# Nanobody variants against a Chloroflexota VOC domain-containing protein

Target sequence: MPVLGISYVAVWSKNLAANRHVFANVLELPISYEDENIVVFETDGAQLVLQRATGADEHLDGTIQFGFHVTELEEVTRALIEAGQTIELDREELGMKQRVTVLRLSSGQSVEFIGE

Starting nanobody, numbered sequentially rather than by an antibody scheme: QVQLVESGGGLVQAGGSLRLSCAASGRTSSLKIMGWFRQAQGKEREFVATIKLSDGSTYYTNSVKGRFTISRDDATNTVYLQMNSLKPEDTAIYYCAAARYNSPIYPYFPDGLLYWGQGTQVTVSS

Structure prediction before any mutation:
Amino acid sequence: MPVLGISYVAVWSKNLAANRHVFANVLELPISYEDENIVVFETDGAQLVLQRATGADEHLDGTIQFGFHVTELEEVTRALIEAGQTIELDREELGMKQRVTVLRLSSGQSVEFIGE
Amino acid sequence: QVQLVESGGGLVQAGGSLRLSCAASGRTSSLKIMGWFRQAQGKEREFVATIKLSDGSTYYTNSVKGRFTISRDDATNTVYLQMNSLKPEDTAIYYCAAARYNSPIYPYFPDGLLYWGQGTQVTVSS
Repeated sequence: MPVLGISYVAVWSKNLAANRHVFANVLELPISYEDENIVVFETDGAQLVLQRATGADEHLDGTIQFGFHVTELEEVTRALIEAGQTIELDREELGMKQRVTVLRLSSGQSVEFIGE
Repeated sequence: QVQLVESGGGLVQAGGSLRLSCAASGRTSSLKIMGWFRQAQGKEREFVATIKLSDGSTYYTNSVKGRFTISRDDATNTVYLQMNSLKPEDTAIYYCAAARYNSPIYPYFPDGLLYWGQGTQVTVSS
């Protein structure tokens, strides 16, 4: 199975500033992008993402979303389908020759699989 | 497919204003997000602003918040970027971009945008 690893973990929180302080200032993780709604930290192998859960996104507070890098999205997607899994999005095109398959877990979480 | 055409770029003095337009044509009903990115000479293409087409929510990079406003006209499938209080640092090629999928994080990065316009130059003189 051509799953390489976690691409990102996104943490939704009402209190972005407090979480930013922990990771940027206390743990000294490098920031690759930030604005008032999102902070992206680089770690070895994956990005840690903090997203602000206010307004239209308030219901996401306390949730975590994540995705995987894969080498053969066709194989991963077919394996999920053959296993009877719920596919929210089937090999949708992104930019840069990447595609995404979105799996819906029975617990309700969506998981991204990103690759060529 | 979807085609995006930008207009409204040009030369303007610092403190001035410009309004960019992005007209979308083709299979536009499949779009979930539209936005603006920019690329200054020698730099990577960076996020400026996006709008979710489902509910009109808008998001801005910090350096433009309060000065730029993204908006849409659903009747004409057109997205606008009103740029006020322009600074020389805003000089860049501005690209309209769109996607059929609103990823949790990828709309902030070029990797998550499928359709791109050709770009329109904005030059802010001091």

All structures and binding effects here come from computational prediction, not measurement.

## CDR2 and the middle of CDR3

Q: How does the starting nanobody respond to Y to Q at position 59, P to R at 104 and I to V at 105?

A: It ranks far lower, with no reliable pose. Originally, Y59 hydrogen-bonds to target D57, P104 contacts target Q51 and Q65, and I105 rests against target Y8 and V49. No single substitution can be blamed.

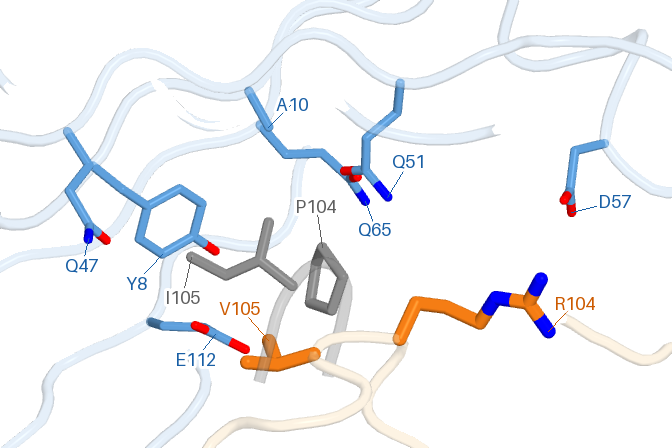
P to R at 104 and I to V at 105, overlaid on the earlier pose near target Y8, Q51 and Q65, with old side chains gray, new ones orange and target residues blue. Only one of the repeated predictions is pictured each time, with dashes for its possible hydrogen bonds; the text follows the consensus of the predictions, so the two can differ.

Q: What about Y to I at position 59, R to Y at 100 and P to G at 104?

A: This is computed to be very unfavorable, and the pose is uncertain. Isoleucine cannot reproduce Y59's hydrogen bond, nor tyrosine R100's salt bridge to target E92, and glycine may loosen the loop.

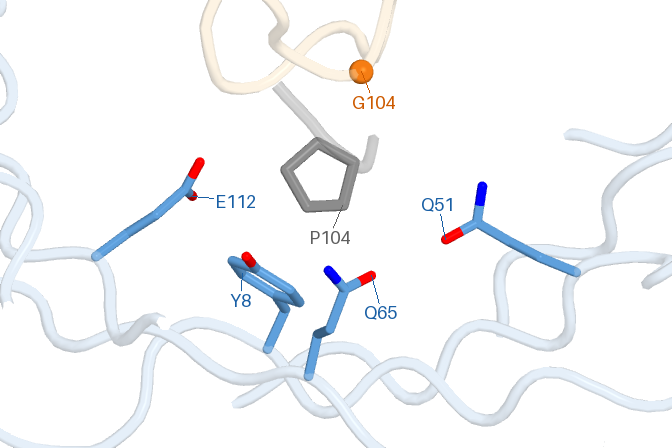
P to G at 104, overlaid on the earlier pose near target Q51 and Q65.

Q: What follows from S to K at position 103, P to Y at 104, I to L at 105 and Y to F at 108?

A: The variant ranks much worse and has no dependable pose. In the baseline, S103 hydrogen-bonds to target E112 and Y108 leans on target I38. Bulkier residues at 103 and 104 may crowd the loop.

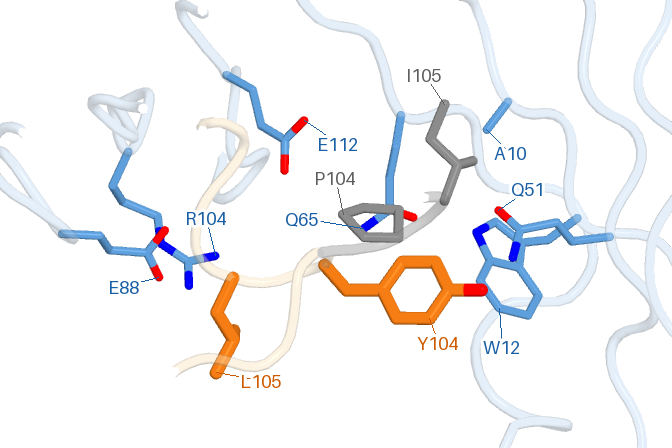
P to Y at 104 and I to L at 105, overlaid on the earlier pose near target W12, Q51 and Q65.

Q: How does a variant fare with I to L at position 105, Y to E at 106, Y to M at 108 and F to I at 109?

A: It is expected to be a much weaker binder, with its placement unresolved. Baseline Y106 covers target Y8 and I114, while F109 lies against target Y33 and V40. Removing rings and adding charge plausibly suits this hydrophobic surface poorly.

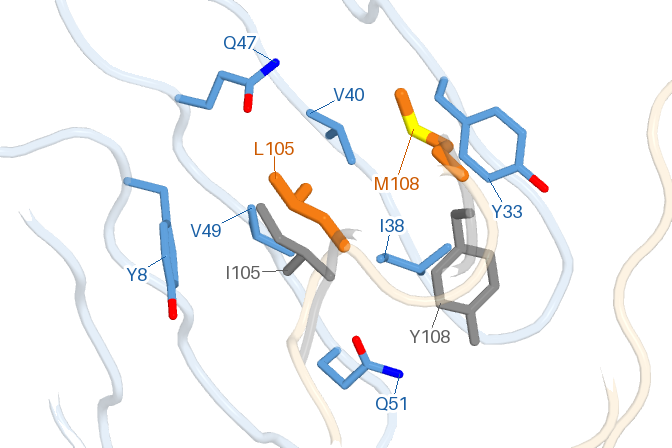
I to L at 105 and Y to M at 108, near target Y8, Y33, I38 and V49.

Q: What is the effect of K to S at position 52, S to Y at 103, I to E at 105 and L to Y at 113?

A: The set is predicted to be very harmful, leaving no trustworthy pose. Serine cannot keep K52's salt bridge to target D57, and glutamate may be costly to bury against target Y8 and V49.

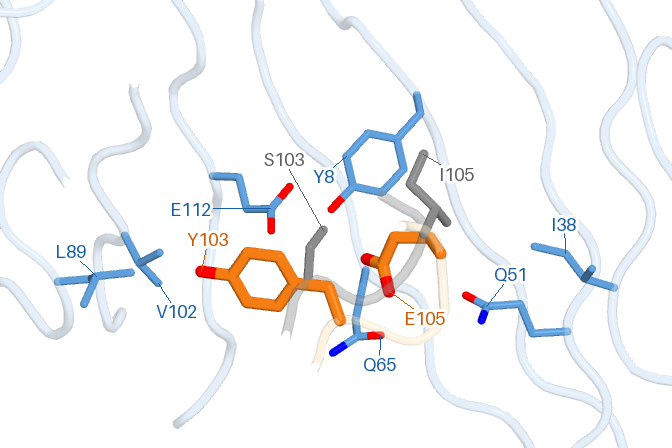
I to E at 105 and S to Y at 103, overlaid on the earlier pose near target Y8, Q65 and E112.

## CDR3 across the target's strands

Q: What happens with Y to R at position 108 and L to Y at 113?

A: The variant ranks higher and becomes the baseline. Like the tyrosine, R108 contacts target I38, but it also reaches target Y33 and forms a salt bridge with target D35. Its long, positively tipped chain seems suited to a hydrophobic patch with an acidic edge. Position 113 only grazes the target before and after, so arginine is the likelier contributor, though it is not tested alone. Hydrogen bonds from S103 and Y106 disappear.

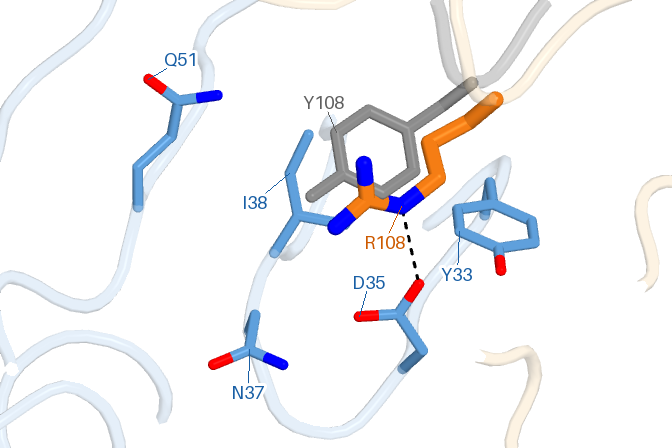
Y to R at 108, near target Y33, D35 and I38.

Q: How about adding K to R at position 52, R to Q at 100, I to F at 105 and P to L at 107?

A: These are computed to be favorable together, and all are carried forward. F105 retains target Y8 and V49 and trades target I38 for V40, perhaps filling the hydrophobic patch better. R52 preserves the salt bridge to target D57. Q100 exchanges salt bridges with target E92 and E93 for a hydrogen bond to E93, while position 107 still makes no lasting contact. The S103 and Y106 hydrogen bonds return.

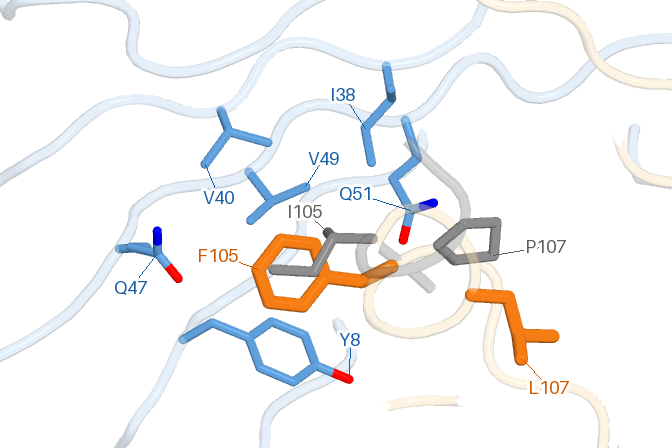
I to F at 105 and P to L at 107, near target Y8, V40 and V49.

Q: What comes of S to N at position 103, P to S at 104 and Y to L at 106?

A: A stronger binder is expected, and it takes over as the baseline. The hydrogen bond to target E112 passes from position 103 to S104, whose hydroxyl offers a donor that proline, previously against target W12, lacks. N103 makes a backbone hydrogen bond to target Q65. L106 gives up tyrosine's contacts with target S7, Y8 and E112 but keeps V100 and I114. Elsewhere, F105 gains target I38 and Q47, and binder K32 pairs with target E88.

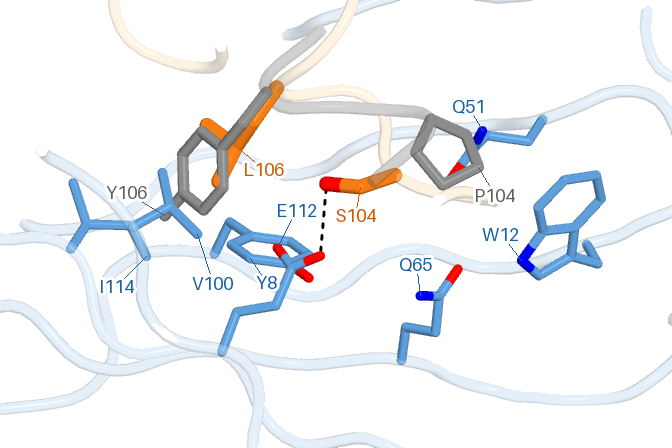
Y to L at 106 and P to S at 104, near target V100, E112 and I114.

## CDR3 and the target's acidic side chains

Q: How do R to N at position 108 and G to R at 112 affect the baseline?

A: The pair ranks far worse. N108 keeps only a hydrogen bond to target D35 in place of the salt bridge, and loses target Y33. Where glycine hardly made contact, binder R112 pairs with target E112. However, the pose shifts, and binder R27 and K32 lose their salt bridges to target E92 and E88. The new charge pair may come at the expense of existing ones.

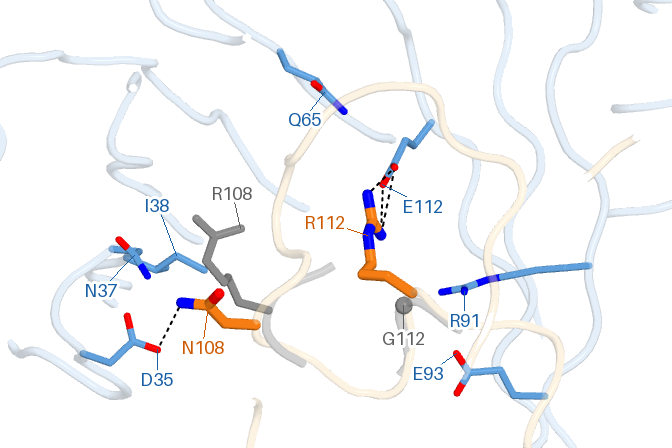
R to N at 108 and G to R at 112, with the old binder overlaid on the new pose near target D35, R91 and E112.

Q: And R to V at position 108, G to I at 112 and L to F at 114?

A: They are predicted to be strongly harmful, and no convincing pose emerges. Valine cannot pair with target D35. The other substitutions add bulk where G112 skims target V100 and L114 fits against target E93, M96 and Q98.

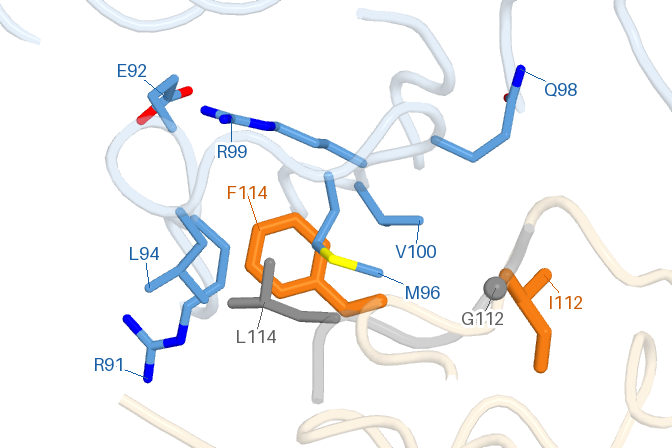
L to F at 114 and G to I at 112, near target M96, Q98 and V100.

Q: What results from R to K at position 27, S to M at 104 and L to R at 114?

A: This variant ranks much lower. Despite keeping the charge, K27 in CDR1 loses arginine's salt bridges to target D90 and E92. M104 meets target W12 instead of hydrogen-bonding to E112, a role N103 takes up. R114 gains a salt bridge to target E93, but binder K32, T61 and Q100 lose polar contacts, which may outweigh it.

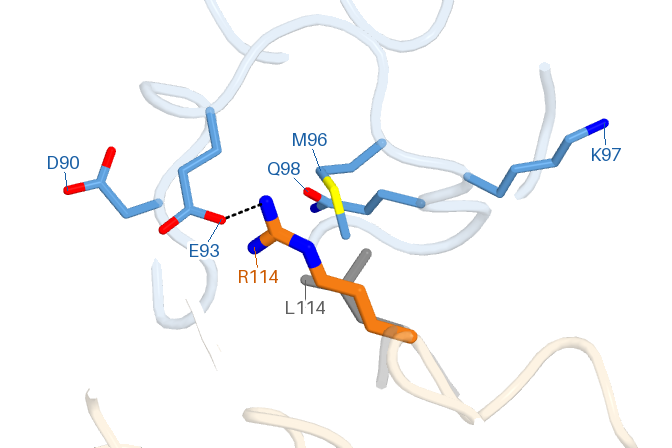
L to R at 114, near target E93, M96 and Q98.

## Contacts across the CDR loops

Q: How does the baseline respond to R to Y at position 52, S to P at 104 and F to Y at 105?

A: The computed effect is very unfavorable, with no credible pose. R52's charge pairing with target D57 and S104's hydrogen bond to target E112 become impossible. Tyrosine also brings a hydroxyl to F105's largely hydrophobic site.

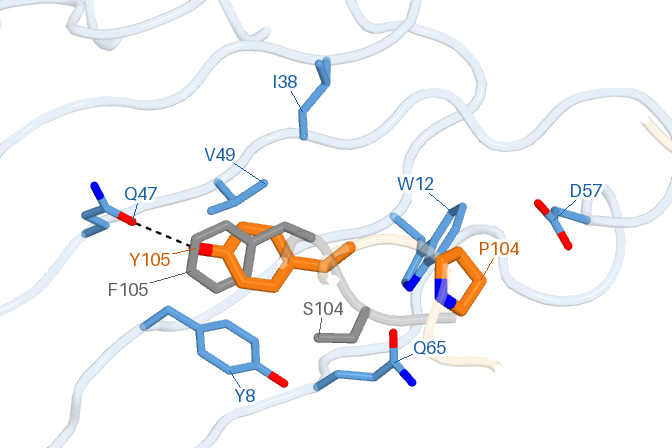
F to Y at 105 and S to P at 104, near target Y8, V49 and Q65.

Q: What about K to Y at position 32 and L to W at 114?

A: The variant ranks lower. Y32 has no persistent contact to replace the salt bridge with target E88. W114 leaves leucine's site at target E93, M96 and Q98 for L89, suggesting that the ring fits that site poorly. Binder Q100 also loses its hydrogen bond.

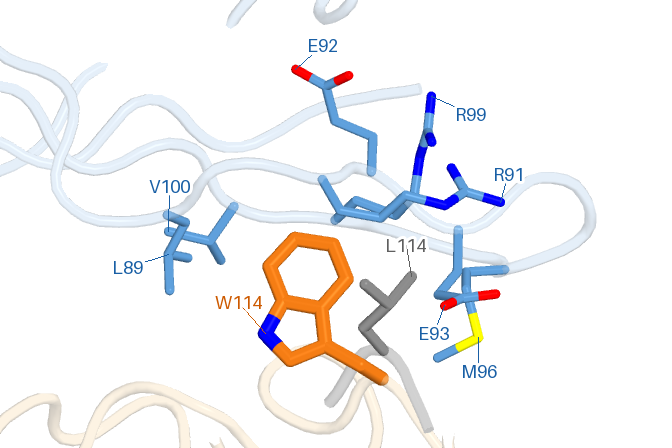
L to W at 114, near target L89, E93 and M96.

Q: What happens with R to M at position 52, Y to E at 101 and S to T at 104?

A: A far weaker binder is expected, and its placement is unclear. Methionine cannot form the salt bridge to target D57, and glutamate puts charge where Y101 covers target V100 and V102. Threonine keeps a hydroxyl, and its own effect is unknown.

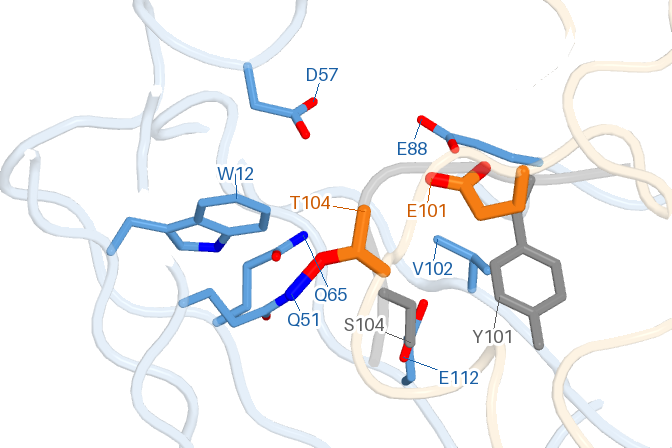
Y to E at 101 and S to T at 104, near target V102 and E112.

Q: How do Y to V at position 101, N to S at 103, F to R at 109 and D to A at 111 fare?

A: Together they rank far worse. V101 still contacts target V100 and V102, and S103 takes over the hydrogen bond to target E112 from S104. But R109 loses phenylalanine's packing against target Y33 and V40, and A111 loses the salt bridge to target R99. These losses, with those at binder K32 and Q100, plausibly explain the drop.

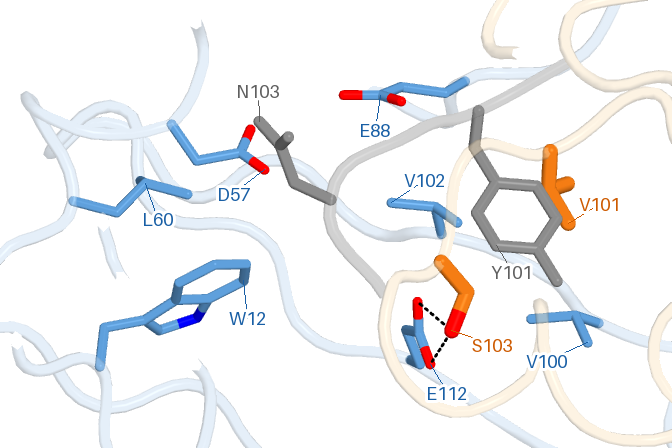
Y to V at 101 and N to S at 103, near target V100, V102 and E112.

## The whole interface

The best design combines the substitutions at 108 and 113, at 52, 100, 105 and 107, and at 103, 104 and 106. It ranks far higher than the start, and its interface is confidently predicted.

Final sequence: QVQLVESGGGLVQAGGSLRLSCAASGRTSSLKIMGWFRQAQGKEREFVATIRLSDGSTYYTNSVKGRFTISRDDATNTVYLQMNSLKPEDTAIYYCAAAQYNNSFLLRFPDGYLYWGQGTQVTVSS

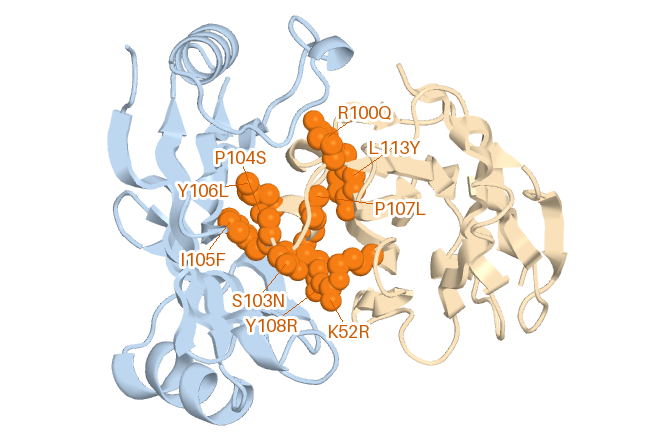
The final complex, with the target pale blue, the binder pale orange and side chains that differ from the start as orange spheres.

Because substitutions come in groups, individual preferences are inferences. The predictions favor a hydrophobic CDR3 core: F105 over target Y8, I38, V40 and V49, F109 against target Y33 and V40, and Y101 and L106 around target V100. L114 suits the site beside target M96, and a small hydrogen-bond donor at 103 or 104 serves target E112.

Around this core, they favor complementary charges: binder R108 with target D35, R52 with D57, R27 with D90 and E92, K32 with E88, and D111 with R99. The framework residues T61, N62 and K65, never varied, contact target Y33, D35 and E36.

The predictions argue against placing charge in the hydrophobic core, adding bulk at 104, 112 or 114, and removing the positive charge at 32, 52 or, once installed, 108.